User: The target is the gamma-butyrobetaine hydroxylase-like N-terminal domain-containing protein from Cupriavidus.

Target sequence: MSGGMVVPTRLELSRANGALRVYWPDGQCQSLDPGRLRPACRCAACRSKPSEAGPGDTQIVALGEMGYGVQIVFSDGHDRGIYPWPYLQALAGA

Starting minibinder: GQHANPNPTDPAEGLMERYRAERYHRREHRRHMRKLRRQLRRAKRRGDRRRARKTRFKMRLHREDFRMLMMYAQMFIAAMLAQ

The two are predicted to dock like this:
Amino acid sequence: MSGGMVVPTRLELSRANGALRVYWPDGQCQSLDPGRLRPACRCAACRSKPSEAGPGDTQIVALGEMGYGVQIVFSDGHDRGIYPWPYLQALAGA
Amino acid sequence: GQHANPNPTDPAEGLMERYRAERYHRREHRRHMRKLRRQLRRAKRRGDRRRARKTRFKMRLHREDFRMLMMYAQMFIAAMLAQ
């Protein structure tokens, strides 16, 4: 009953704006832009190299399923970003 | 648009997929740490204190990242078993 991880039912990469749409079991759908997701990457590489001098028009080019979260591959070639579902949910709520 | 289904209908299949991902992350973590340990030994032999400090910092960040990912993997397994 108590506070386990909530796992999305569906992920969708929108063609219209390139945003990641996350569908939750309660029926809510949230949309997260690449411009918000890329700076929010918490992988060791991003934490050790805090420069945000990227292109500014970062796009999502691929998604990888990791069970507890999603790997997001960005157009700048960064592929180390794994976003656990609780983190993704918190980003959508902020 | 591209679609993904992160919540498979068969819990046993989902657990097996996540076990494989966990194994992959453990292997990659060991690879990264071995590389960083070699870099640290090299910096120490050269007396390069600045590079040694930077390398130790990177090692700490990778350990923290690995611990966090393993914590989430355990939370996911617990959530799947509670279904």
């Amino acid at each position: 009953m108590s506070g386990g991880m909530v796992v999305p039912t569906r992920l969708e990469l929108s063609r219209a704006n390139g945003a990641l749409r996350v569908y939750w079991p309660d029926g809510q759908c949230q949309s997260l832009d690449p411009g918000r997701l890329r700076p929010a990457c918490r992988c060791a590489a991003c934490r050790s190299k805090p420069s945000e001098a990227g292109p500014g028009d970062t796009q999502i080019v691929a998604l990888g399923e990791m069970g507890y979260g999603v790997q997001i591959v960005f157009s700048d070639g960064h592929d180390r970003g794994i976003y656990p579902w609780p983190y993704l949910q918190a980003l959508a709520g902020a | 648009g591209q679609h993904a289904n992160p919540n498979p209908t068969d819990p046993a299949e989902g657990l097996m997929e996540r076990y494989r991902a966990e194994r992959y992350h453990r292997r990659e973590h060991r690879r990264h740490m071995r590389k960083l340990r070699r870099q640290l030994r090299r910096a120490k032999r050269r007396g390069d204190r600045r590079r040694a400090r930077k390398t130790r910092f990177k090692m700490r960040l990778h350990r923290e990242d690995f611990r966090m990912l393993m914590m989430y993997a355990q939370m996911f397994i617990a959530a799947m078993l509670a279904q």

Model: All structures and binding outcomes here are predictions from modeled complexes, not measurements.

User: What does D65L do to the binder?

Model: Predicted binding is reduced, so the starting design remains the parent. D65, on helix 2, grazes target R42, C43, A44 and R47, and with leucine the binder cannot be placed reliably. An acid may suit these arginine-rich surroundings better.

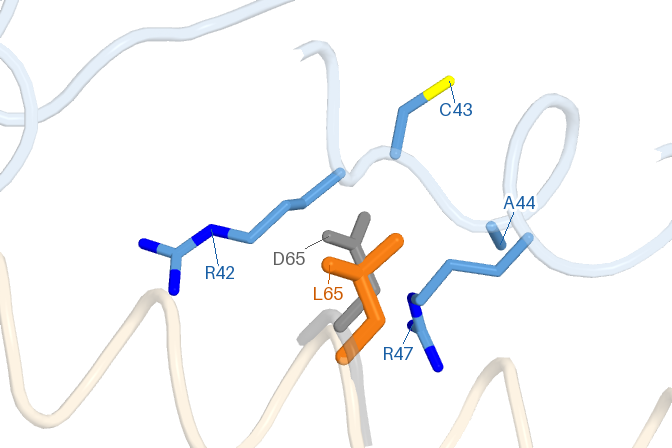
D65L overlaid on the parent's pose near target R42, C43, A44 and R47, with the old side chain gray, the new orange and target residues blue. Each close-up shows one of several predicted models, with close polar atoms joined by dashes; the text goes by what most predictions agree on, which may be fewer bonds.

User: And N5H/D65E?

Model: Predicted affinity is higher, making this the parent. In the binder's N-terminal loop, H5 keeps a backbone hydrogen bond to target E65 and adds contact with target R10. The binder's longer E65 reaches target C43 and A44, hydrogen-bonding to the latter's backbone, though binder L61 loses its hydrogen bond to target R47. Either mutation could be responsible.

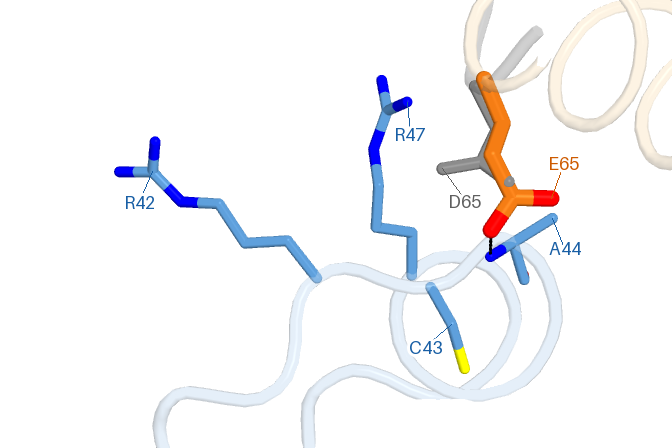
D65E beside target R42, C43, A44 and R47.

User: How does Q2D/A73W fare?

Model: Predicted binding is greatly reduced, with no dependable pose. In the parent, Q2 pairs backbones with target L13, and A73 on helix 2 rests against target Y68. Tryptophan may be too bulky there, but its effect is not isolated.

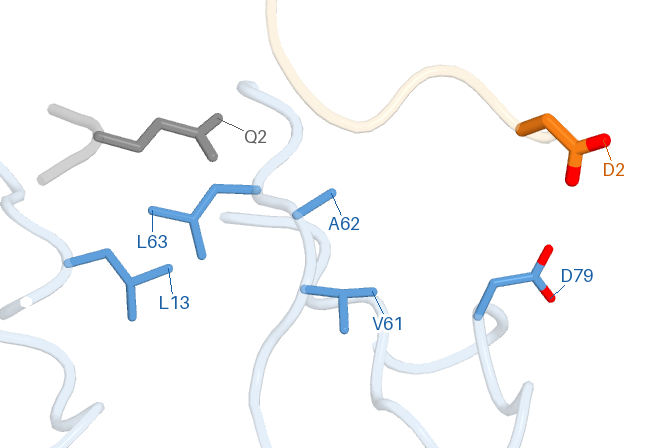
Q2D overlaid on the parent's pose near target L13, A62 and L63.

User: What about Q2M alone?

Model: Predicted binding is essentially unchanged, and Q2 stays. Methionine keeps the backbone bond to target L13 and adds contact with target L13, V61 and A62, apparently to little benefit.

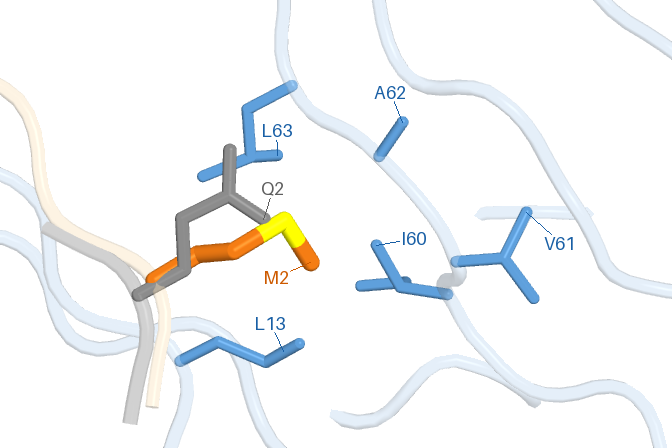
Q2M beside target L13, V61 and A62.

User: What happens with E65L in the binder?

Model: Predicted affinity is much lower. Glutamate nestles against target C43 and A44, whereas leucine yields no trustworthy complex. Since leucine also does worse than aspartate, this position probably needs a polar, ideally acidic, side chain.

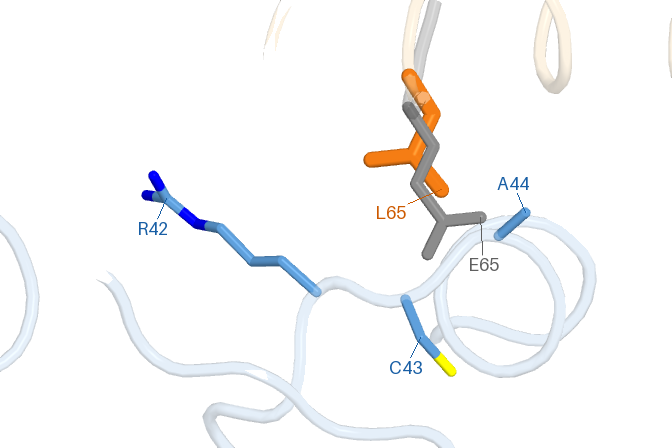
E65L overlaid on the parent's pose near target R42, C43 and A44.

User: And A21L/F76V?

Model: This step sharply reduces predicted binding and leaves the pose uncertain. The parent's A21, on helix 1, meets target M66 and Y68, while its F76, on helix 2, covers target M5, V7, G67 and Y68. Leucine might crowd its site, or valine might leave a gap.

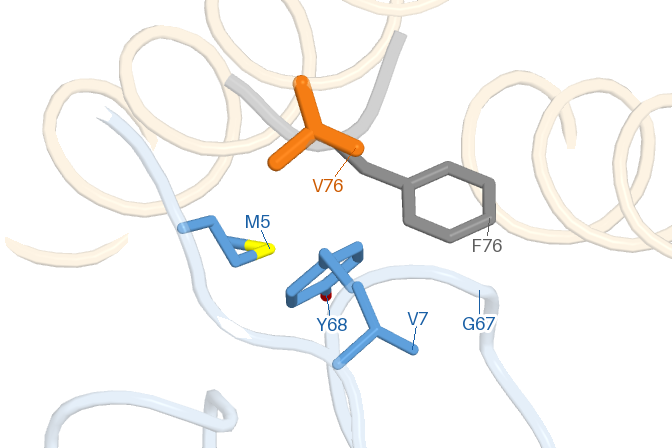
F76V overlaid on the parent's pose near target M5, V7, G67 and Y68.

User: What does H5R/E64L give?

Model: Much lower predicted affinity. Binder R5 only brushes target E65, losing histidine's contacts, and the neighboring A4 and P6 lose some packing. On helix 2, L64 cannot replace glutamate's salt bridge to target R47. Both sites plausibly contribute.

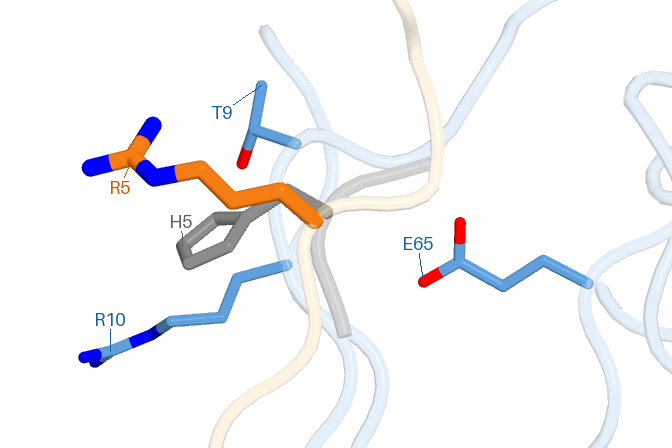
H5R beside target T9, R10 and E65.

User: How about G1Y/Y72F/M75F?

Model: Predicted binding falls steeply, and no reliable pose emerges. The parent's G1 hardly reaches the target, but on helix 2 its Y72 lies against target M5, Y68, P84 and P86, and its M75 against M5. The missing hydroxyl or either added ring could be to blame.

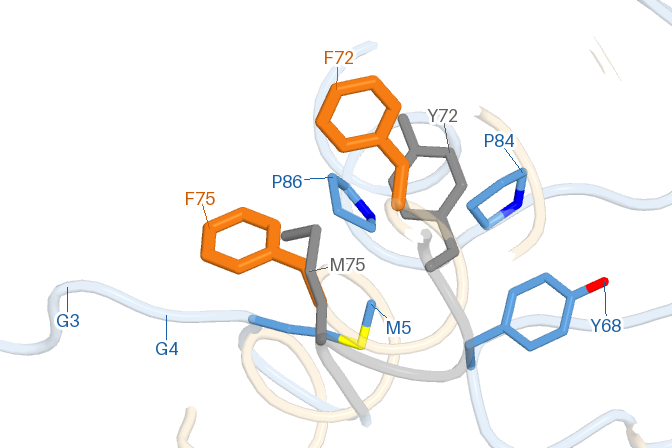
Y72F/M75F overlaid on the parent's pose near target M5, Y68, P84 and P86.

User: And G1S/F76D?

Model: Predicted affinity is about the same, so neither is kept. Binder S1 touches target E12. Binder D76 gives up target V7 but hydrogen-bonds to the backbone of target Y68, perhaps offsetting lost packing, including that of binder M75 and A79 against target M5.

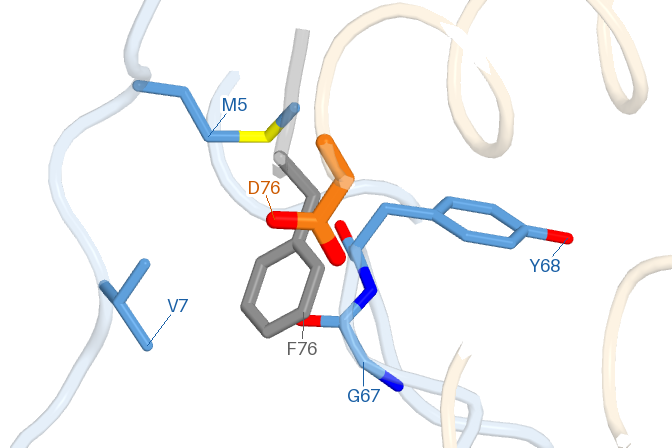
F76D beside target M5, V7, G67 and Y68.

User: What does E17I do?

Model: It improves predicted binding and gives a new parent. E17, on helix 1, puts a negative charge close to target E65. Isoleucine only skims target E65, M66 and G67, so relief of repulsion is the likely benefit, even though binder H5 loses its hydrogen bond to that glutamate.

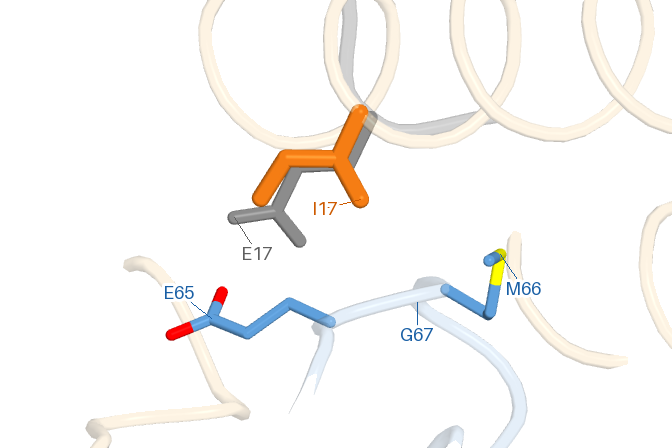
E17I beside target E65, M66 and G67.

User: What about A4L/H5N/F76Y?

Model: Predicted affinity is higher, and all three carry forward. Binder L4 keeps its backbone pairing with target L11 and extends to target L63 and E65. Binder N5 loses contact with target R10, while binder Y76 retains phenylalanine's partners. Fuller hydrophobic packing by leucine is a plausible cause, though it is never tested alone.

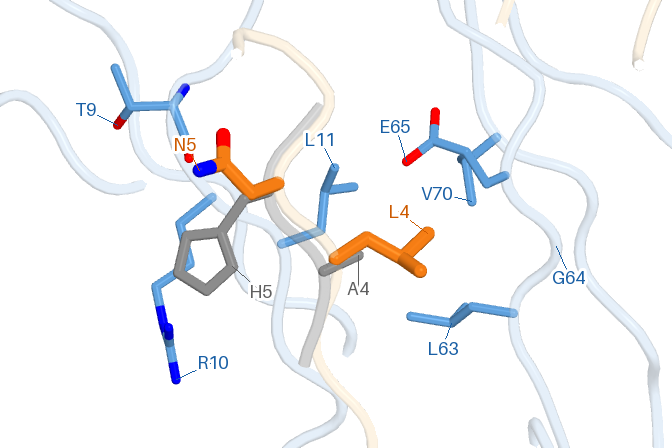
A4L/H5N beside target R10, L11, L63 and E65.

User: And R18A/A79Q?

Model: Predicted binding is improved, and this becomes the parent. On helix 1, R18 has no stable partner, and A18 just grazes target M66. Near the end of helix 2, Q79 reaches further than alanine, lying against target G4 and M5 and hydrogen-bonding to the M5 backbone. That may explain the gain, but removing arginine could also help.

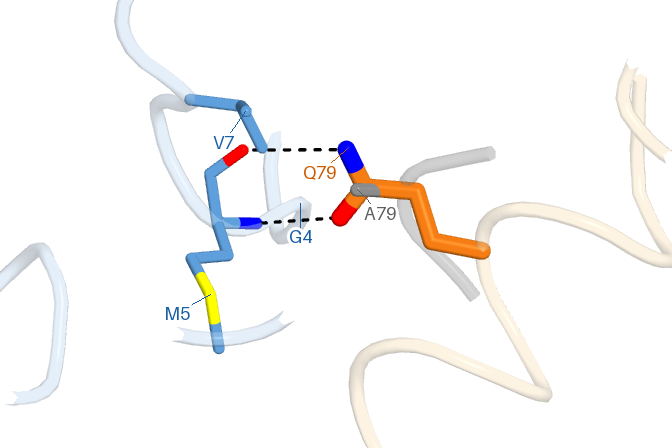
A79Q beside target G4, M5 and V7.

User: How does L69M/Y76V/Q79A compare?

Model: Its predicted affinity is lower. On helix 2, M69 meets target Y68 and I82 just as leucine does. Binder V76, however, loses target V7 and G67, and binder A79 loses glutamine's contacts altogether. The shorter side chains probably leave this patch poorly covered.

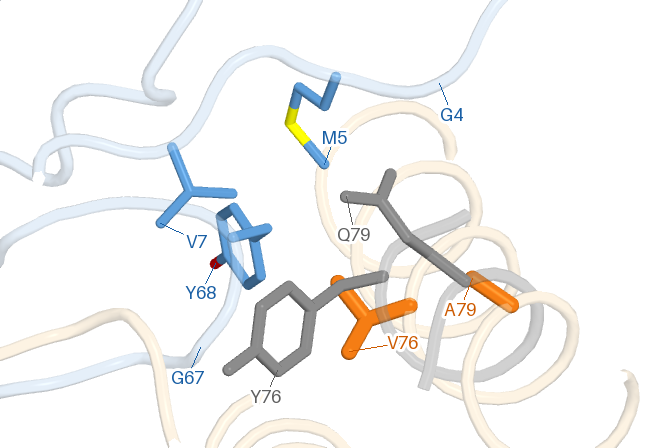
Y76V/Q79A beside target G4, M5, V7, G67 and Y68.

User: What happens with Q2H/M75I?

Model: Predicted binding holds roughly level, and the parent stays. Binder H2 drops glutamine's contacts with target A62 and L63 but preserves the backbone bond to target L13. Binder I75 makes less contact with target M5. The lost contacts seem dispensable.

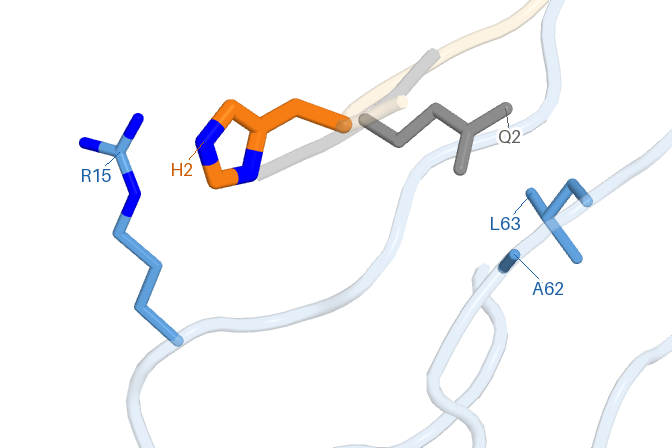
Q2H beside target R15, A62 and L63.

User: And L4D/Y72I/A73S?

Model: Predicted binding is reduced. Binder D4 loses leucine's packing, and the loop's backbone bonds to target L11 and L13 disappear. Binder I72 loses target M5 and P86, while binder S73 still meets target Y68. A charge in a hydrophobic site and the missing ring may both matter.

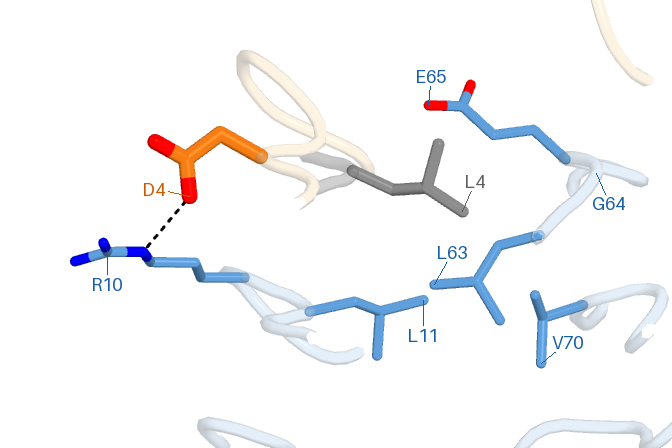
L4D beside target R10, L11, L63 and E65.

User: What does I17R/L61F give?

Model: Far lower predicted affinity. Binder R17 gains a salt bridge to target E65, and F61 on helix 2 keeps leucine's partners, target A44, R47 and S48, so local contacts do not explain the drop. Binder H32 and E65 both lose target R80, suggesting that added bulk shifts the helices.

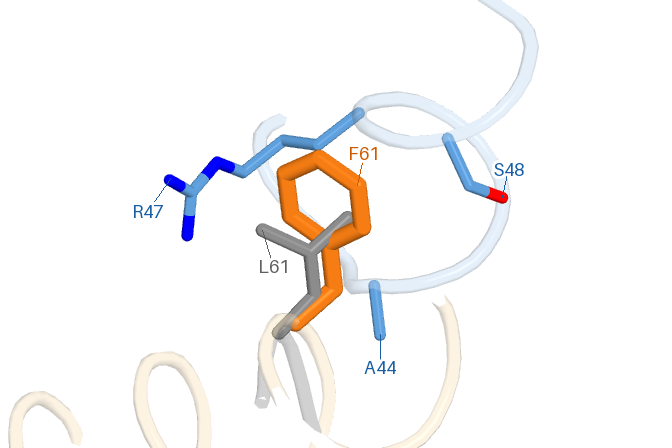
L61F beside target A44, R47 and S48.

User: How about G1D/Q2K?

Model: Predicted affinity is little changed, and neither is retained. Binder D1 finds no lasting partner. Binder K2 loses target A62 and L63 but still pairs with target L13, again suggesting that the backbone matters most here.

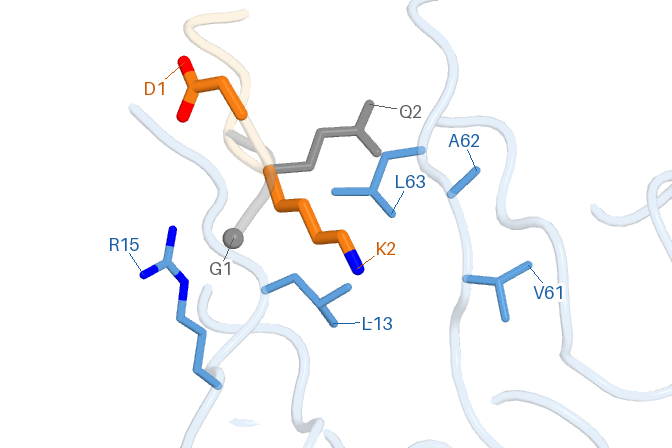
G1D/Q2K beside target L13, R15, A62 and L63.

User: And I17A/L69M?

Model: This step lowers predicted affinity. Binder A17 loses the contact with target M66 that isoleucine makes in this parent, while binder M69 keeps target Y68 and I82. Lost packing is a reasonable explanation, but both variants containing L69M do worse, so methionine may share the blame.

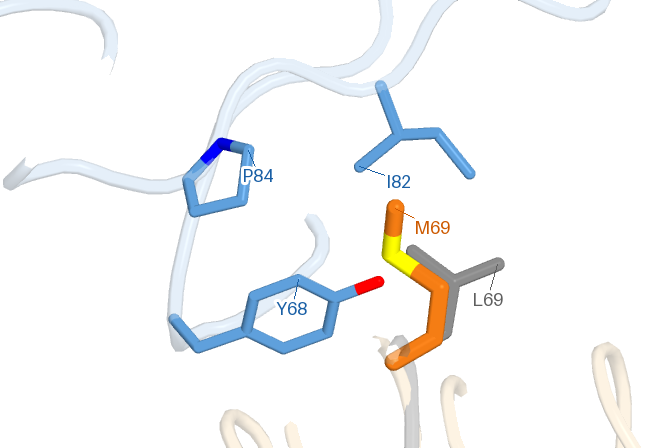
L69M beside target Y68, I82 and P84.

User: Which design ranks best overall?

Model: The parent from the R18A/A79Q step, whose predicted affinity is far higher than the starting design's and whose interface is modeled confidently. It carries A4L/E17I/R18A/D65E/F76Y/A79Q, with position 5 back to asparagine.

Final sequence: GQHLNPNPTDPAEGLMIAYRAERYHRREHRRHMRKLRRQLRRAKRRGDRRRARKTRFKMRLHREEFRMLMMYAQMYIAQMLAQ

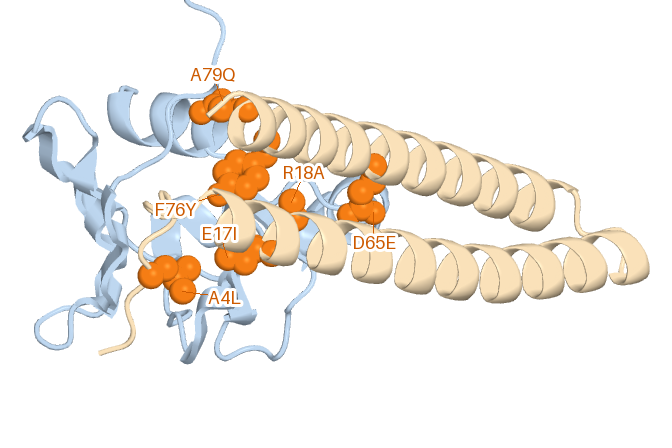
The final complex, with the target pale blue, the binder pale orange and side chains differing from the start as orange spheres.

User: What does this target want from a binder?

Model: The predictions favor a loop that pairs its backbone with target L11 and L13, with a hydrophobic side chain such as leucine at binder position 4. Position 2 tolerates several residues. On helix 1, they favor uncharged isoleucine at 17, beside target E65 and M66.

On helix 2, they favor glutamates at 64 and 65, facing target R47 and R80. Binder L69, Y72 and Y76 surround target Y68, and binder Q79 hydrogen-bonds to the backbone of target M5.

The clearest things to avoid in the binder are an acid at 17 and leucine at 65. Combined mutations also argue, less directly, against bulk at 21 and 73, aspartate at 4, arginine at 17, phenylalanine at 61, valine at 76, and replacing E64 or Y72.